# Shaping a minibinder for a DUF4197 protein

The target is a DUF4197 domain-containing protein from Gammaproteobacteria.

Target sequence: MRLLTAITLSGSLLALSACAGLGGSNTGSASGSATASTNSSVATQSQTQQFIAAVESKRGTALTAAEKIQLQGLAGATKLGLNNAQSGFLDKIGAQVGLDGTVVAALFPQAGKPVSESSVVSKLESKLGKKLTSADQAAVKAATSLRNNSVGGLKSTLASNIGSRIGMDASVVESLLPLLGF

Starting minibinder: DDDDDEGEEIFLFIQIFLSDFSRAKTIEELLEAIEETIEEIEERNGSDYLEEFIYFLEAIEQDILEAIEEEQ

Every structure and every effect on binding described here is a computed prediction, and none has been measured.

## Along the binder's third helix

Problem: Going by the prediction, is Y55D a substitution I'd regret ordering?

Solution: Not really; predicted binding is about the same. Neither the binder's Tyr55 nor the aspartate replacing it holds a steady contact with the target, which may be why such a big change in chemistry matters so little. The pose shifts, and binder Leu18 leaves target Thr157. The starting sequence remains the working design.

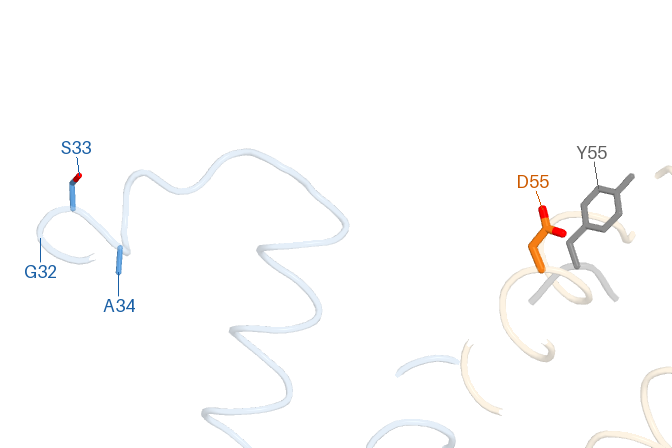
Y55D is shown with target Gly32, Ser33 and Ala34, with the old side chain in gray, the new one in orange and the target's residues in blue. Dashes in these pictures mark polar contacts in a single prediction; only those that persist from model to model count as bonds in the text.

Problem: Does E58Y give the binder better predicted affinity than the working design has?

Solution: Yes, the computed affinity is better. Position 58 has no lasting contact with the target as either glutamate or tyrosine, so there is no direct explanation. The binder does settle differently, with its Leu18 trading target Thr157 for Ala77. E58Y joins the working design.

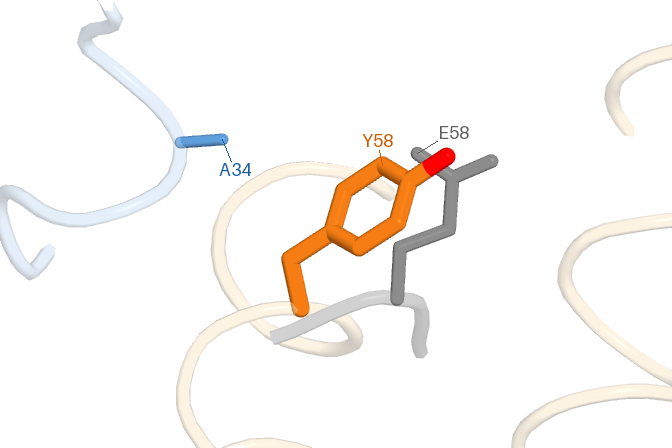
E58Y is shown with target Ala34.

Problem: Would E52Q be expected to mature affinity?

Solution: No, it erodes predicted affinity. The binder's Glu52 rests against target Leu80, whereas the glutamine only grazes Ser33 and Ala36 in a shifted pose. Binder Leu18 also loses target Ala77. The two side chains are similar in shape, so the cost may lie in the altered pose more than in the local fit. Glu52 stays.

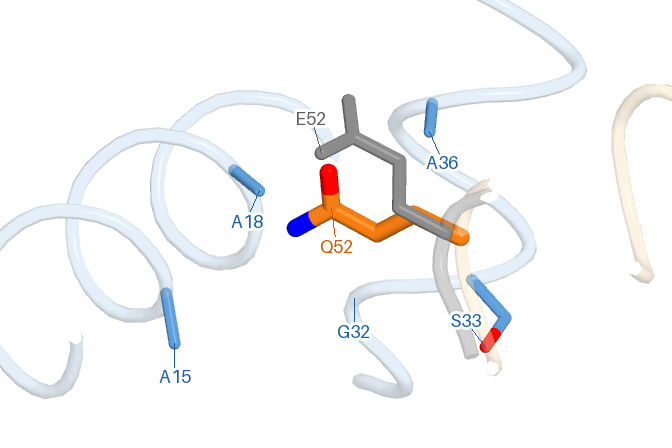
E52Q is shown with target Ala15, Ala18, Gly32, Ser33 and Ala36, with the old binder laid onto the new pose.

## Around the target's Ala66, Ile69 and Gln70

Problem: Assume L30I is introduced in helix 2. Is binding predicted to drop?

Solution: Yes, it is predicted to drop. Both side chains touch target Ala66 and Gln70, but isoleucine branches closer to the backbone, which may change how the binder sits. Binder Gln15 and Leu18 pick up target Thr157, while Ile14 loses target Gly81, Leu18 loses target Ala77, and Ser22 gives up its backbone hydrogen bond to target Gln70. The working design keeps Leu30.

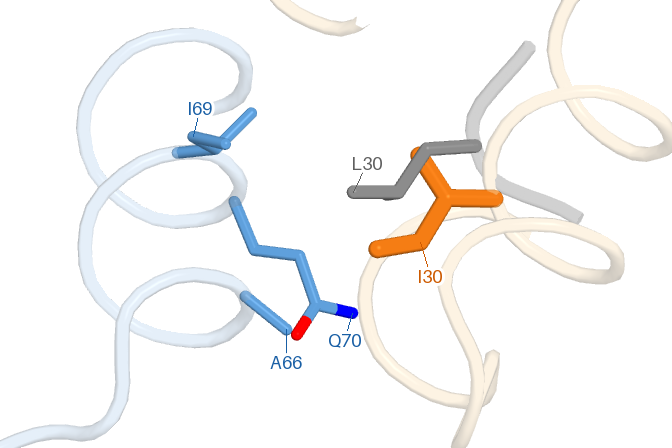
L30I is shown with target Ala66, Ile69 and Gln70.

Problem: Would the modelled binding make me regret ordering D63I, in helix 3?

Solution: No, predicted binding improves. The binder's Asp63 only brushes target Ile69 and Gln72, while isoleucine nestles against Ile69. A nonpolar side chain plausibly suits that greasy neighbour better than a carboxylate, which prefers water. As the pose adjusts, binder Leu30 also reaches Ile69, and binder Glu39 and Tyr55 meet target Arg2 and Leu13, respectively. D63I is carried forward.

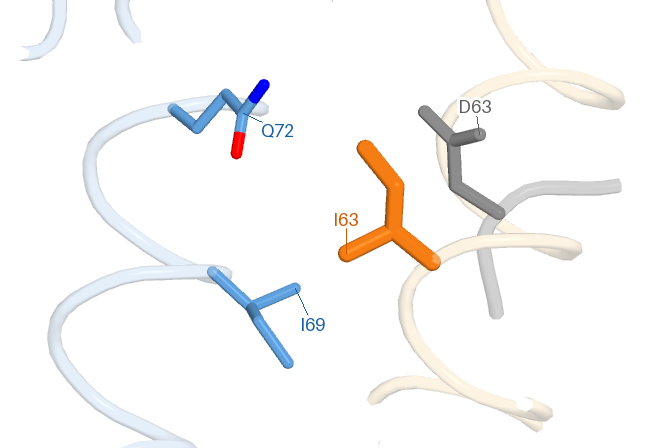
D63I is shown with target Ile69 and Gln72.

Problem: Do L30I and L65N together give better computed affinity than the working design has?

Solution: No, the predicted affinity is far poorer. Binder Ile30 keeps target Ala66 and Gln70 but misses Ile69, and the polar Asn65 lets go of target Leu3, which Leu65 touches. The backbone hydrogen bond from binder Ser22 to target Gln70 disappears again, as does the Glu39 contact with target Arg2. L30I is unfavorable alone in the earlier step, but the blame here cannot be divided. Neither substitution is kept.

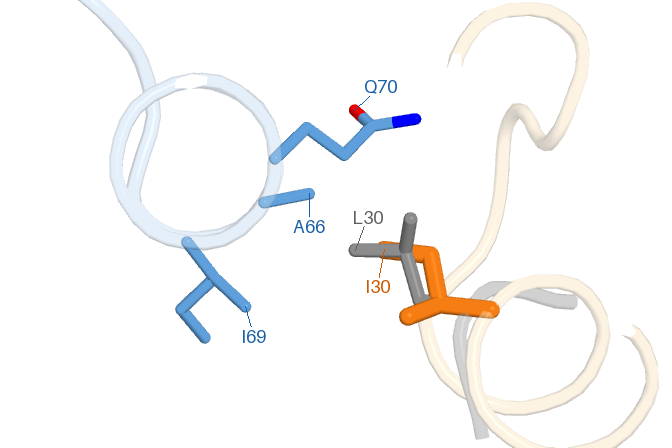
L30I is shown with target Ala66, Ile69 and Gln70.

## The face of helix 1

Problem: Would F11I with Q15I count as affinity maturation in the prediction?

Solution: Yes, the pair matures predicted affinity. Binder Ile11 keeps the phenylalanine's contact with target Leu154 and adds Ala85, while Ile15 leans on Leu154 where glutamine only skims it. Covering that leucine with aliphatic side chains is a plausible benefit, though neither substitution is tested alone. Binder Leu18 regains target Thr157, while Ile14, Glu39 and Tyr55 lose target Gly81, Arg2 and Leu13, respectively. Both substitutions enter the working design.

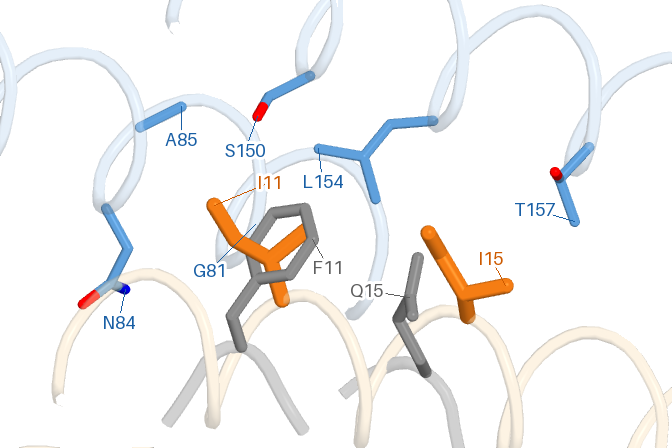
F11I and Q15I are shown with target residues including Ala85, Ser150, Leu154 and Thr157.

Problem: Suppose I14L is made. Is binding expected to fall?

Solution: Yes, it is predicted to fall sharply. Leucine at binder position 14 meets the same target residues as isoleucine, Ala77 and Leu80. The pose moves and binder Ile11 loses target Ala85, but that hardly explains so large a decline. The position may be sensitive to side-chain shape as well as hydrophobicity. Ile14 stays.

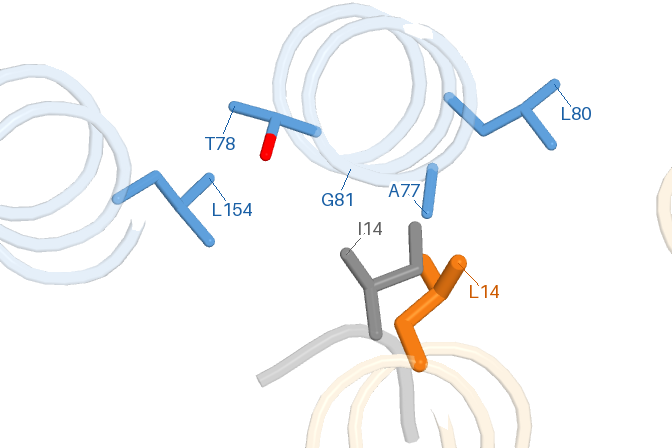
I14L is shown with target Ala77, Thr78, Leu80, Gly81 and Leu154.

## The rim and the Gln70 region

Problem: Is Q62F, in helix 3, an order I'd regret on predicted binding?

Solution: Not really; modelled binding is essentially unchanged. The binder's Gln62 has a glancing contact with target Leu22, while phenylalanine lies against Leu9. Both leucines belong to the target's N-terminal stretch, where extra hydrophobic contact seems to earn little. Gln62 is retained.

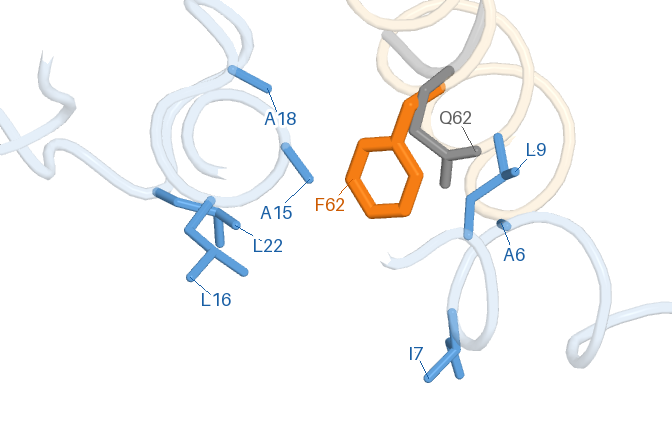
Q62F is shown with target residues including Ile7, Leu9, Leu16 and Leu22.

Problem: Does L30R give the binder better modelled affinity than the working design has?

Solution: No, predicted affinity is much poorer. The binder's new arginine touches and hydrogen-bonds to target Gln70, but it abandons Ala66 and Ile69 and brings a positive charge close to target Arg165. Binder Ser22 and Ala24 lose their backbone hydrogen bonds to target Gln70 and Arg165, respectively, and Ile27 leaves target Ala66. Charge repulsion probably compounds the loss of leucine's fit. Leu30 stays.

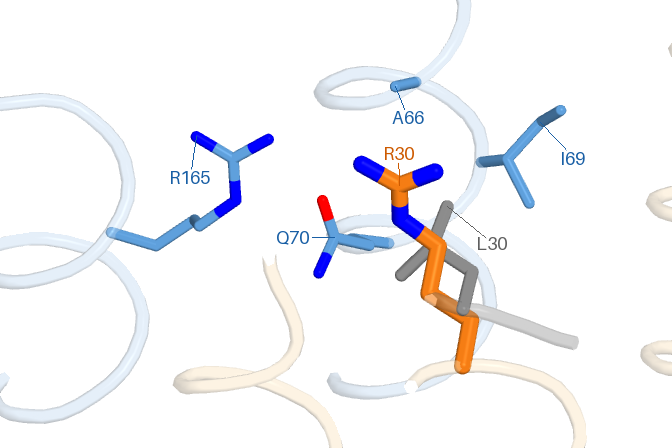
L30R is shown with target Ala66, Ile69, Gln70 and Arg165.

Problem: Would E52Q with Y55N be considered affinity-maturing in the model?

Solution: No, predicted affinity stays flat. This time binder Gln52 keeps the glutamate's contact with target Leu80, and Asn55 just grazes target Ala15, where Tyr55 has no steady partner. The earlier penalty for E52Q therefore seems to depend on context, whether that is the evolved background or the accompanying Y55N. The working design is unchanged.

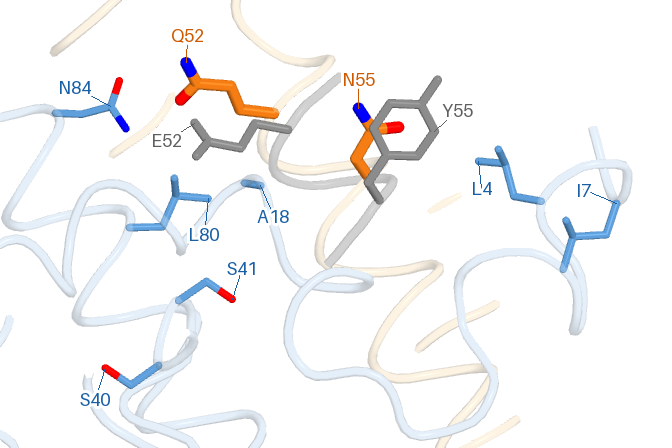
E52Q and Y55N are shown with target residues including Ala18, Leu80 and Asn84.

Problem: Assume D4E is introduced at the start of helix 1. Is binding predicted to weaken?

Solution: No, it is predicted to stay level. Aspartate and glutamate at binder position 4 both make only slight contact with target Lys92. The charge is the same, and the added reach brings no firmer interaction. Asp4 remains.

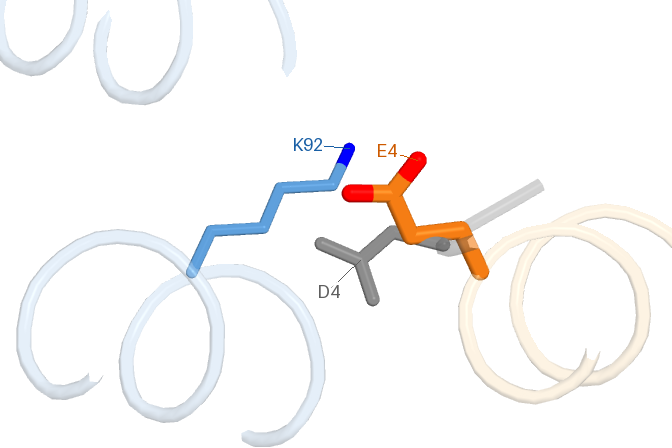
D4E is shown with target Lys92.

Problem: Judging by computed binding, would I regret ordering S22A with K25E?

Solution: Not really; predicted binding holds about steady. Like serine, alanine at binder position 22 sits against target Leu74 and Asn161 and makes the backbone hydrogen bond to Gln70, so the hydroxyl looks dispensable. In the binder's loop, Lys25 brushes target Ala66 and Arg165, and Glu25 brushes only Arg165. The complementary charge may be too loosely placed to help. Neither substitution is adopted.

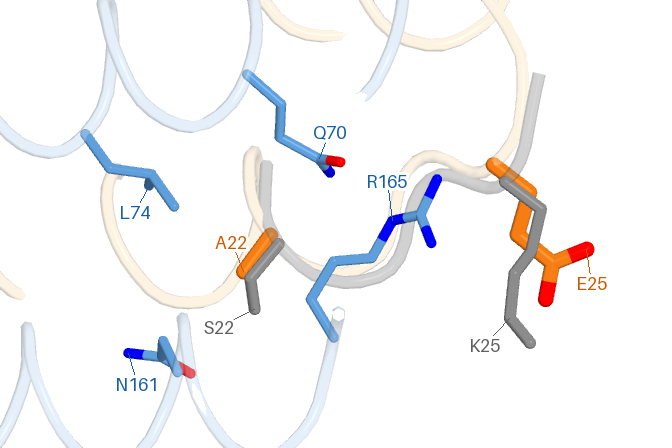
S22A and K25E are shown with target Gln70, Leu74, Asn161 and Arg165.

## Helix 3 and the target's Ile69 to Asn84

Problem: Do Q62E and E66D give better predicted affinity than the working design has?

Solution: No, the expected affinity is about equal. Binder position 62 loses its faint touch on target Leu22, and position 66 has no steady partner before or after. In the shifted pose, binder Glu52 gains a hydrogen bond to target Asn84 while Ile64 loses target Ile69, changes that may offset each other. The pair is left out.

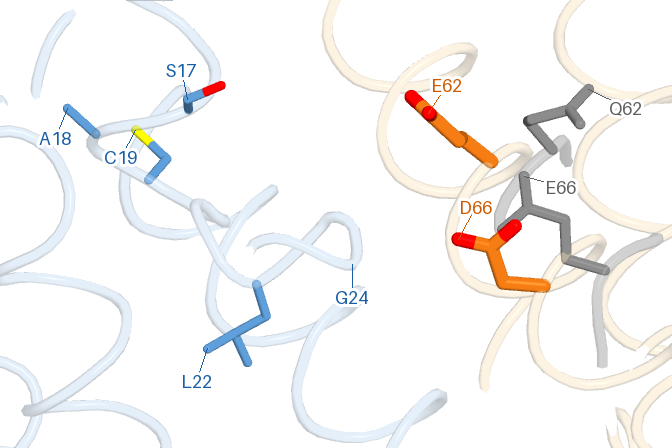
Q62E and E66D are shown with target Ser17, Ala18, Cys19, Leu22 and Gly24.

Problem: Would Y49F with E66Q be predicted to mature affinity?

Solution: Yes, the computed affinity improves. The binder's Tyr49 has no steady contact, but phenylalanine settles against target Leu80 and Asn84, perhaps because the ring is easier to bury without its hydroxyl. Binder position 66 stays clear of the target. Y49F thus offers the more visible explanation, although no step isolates it.

The pose also shifts. Binder Ile14 moves from target Ala77 and Leu80 to Leu154, Leu18 gains target Leu158, Phe53 gains target Ala77, and Ile11 loses target Ala85. Both substitutions join the working design.

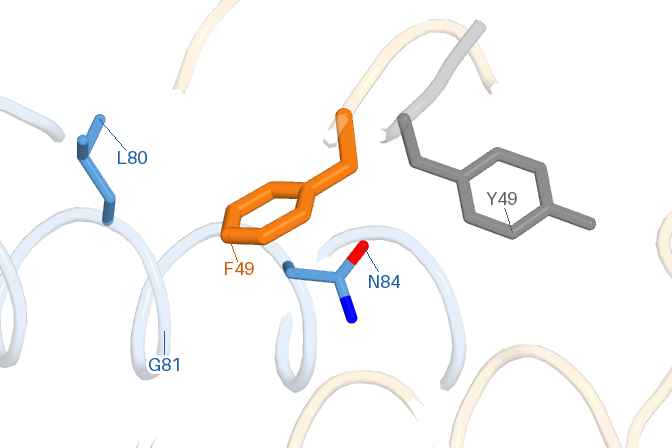
Y49F is shown with target Leu80, Gly81 and Asn84.

Problem: Suppose I60M is introduced. Is binding predicted to drop?

Solution: No, it is expected to stay level. The binder's Ile60 lies against target Gly73, and the longer, more flexible methionine also reaches Ile69 and Gln72. Meanwhile binder Leu18 loses target Leu158, which may cancel any benefit. Ile60 stays.

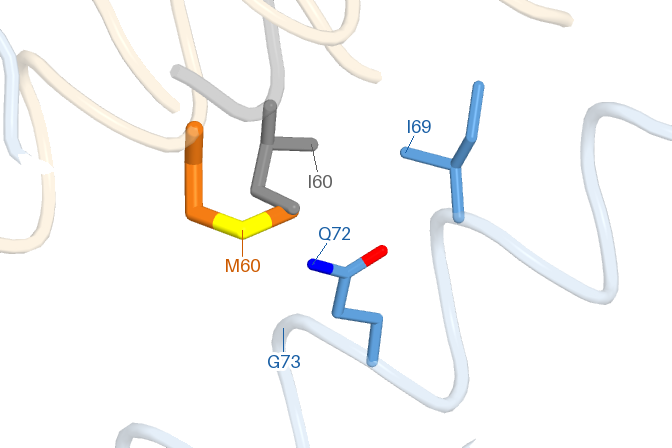
I60M is shown with target Ile69, Gln72 and Gly73.

## What the target asks of a binder

The best design carries F11I, Q15I, Y49F, E58Y, D63I and E66Q. It is predicted to bind far better than the starting design, and its interface is modelled with confidence.

Final minibinder: DDDDDEGEEIILFIIIFLSDFSRAKTIEELLEAIEETIEEIEERNGSDFLEEFIYFLYAIEQIILQAIEEEQ

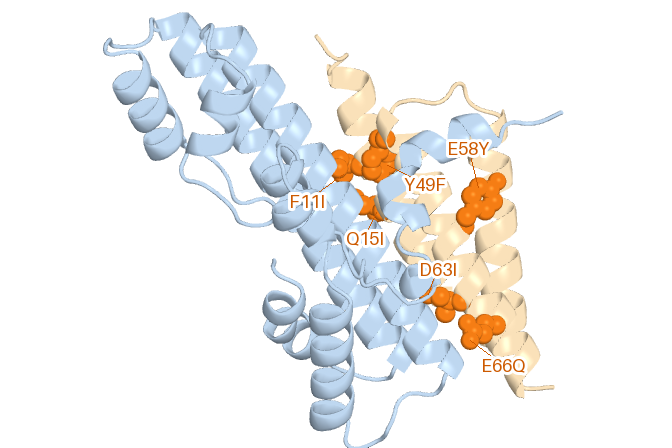
The final complex is shown with the target in pale blue, the binder in pale orange and the side chains that differ from the start as orange spheres.

The predictions favor a largely hydrophobic face laid across the target's helices. On binder helix 1, they favor isoleucines at 11 and 15, tested as a pair, and at 14, all near target Leu154. Leu18 covers target Leu74, Thr157 and Leu158, while Phe17 and Phe21 lie over target Ala77 and Gly73, respectively. On helix 3, Phe49, Phe53 and Phe56 gather around target Leu80.

At the other end, the predictions favor leucine at binder position 30 and a nonpolar residue such as isoleucine at 63, both against target Ile69. The polar anchors are mainly backbone hydrogen bonds, from binder Phe21, Ser22, Ala24 and Lys25 to target Gln70 or Arg165. Position 22 can be serine or alanine.

Binder positions 4, 55 and 62 tolerate the changes tried, and 60 accepts methionine. Tyr58 is favored for reasons the contacts leave open, and Glu52 is the safer choice over glutamine. The predictions argue against arginine at 30, close to target Arg165, and against treating leucine and isoleucine as interchangeable at 14 or 30.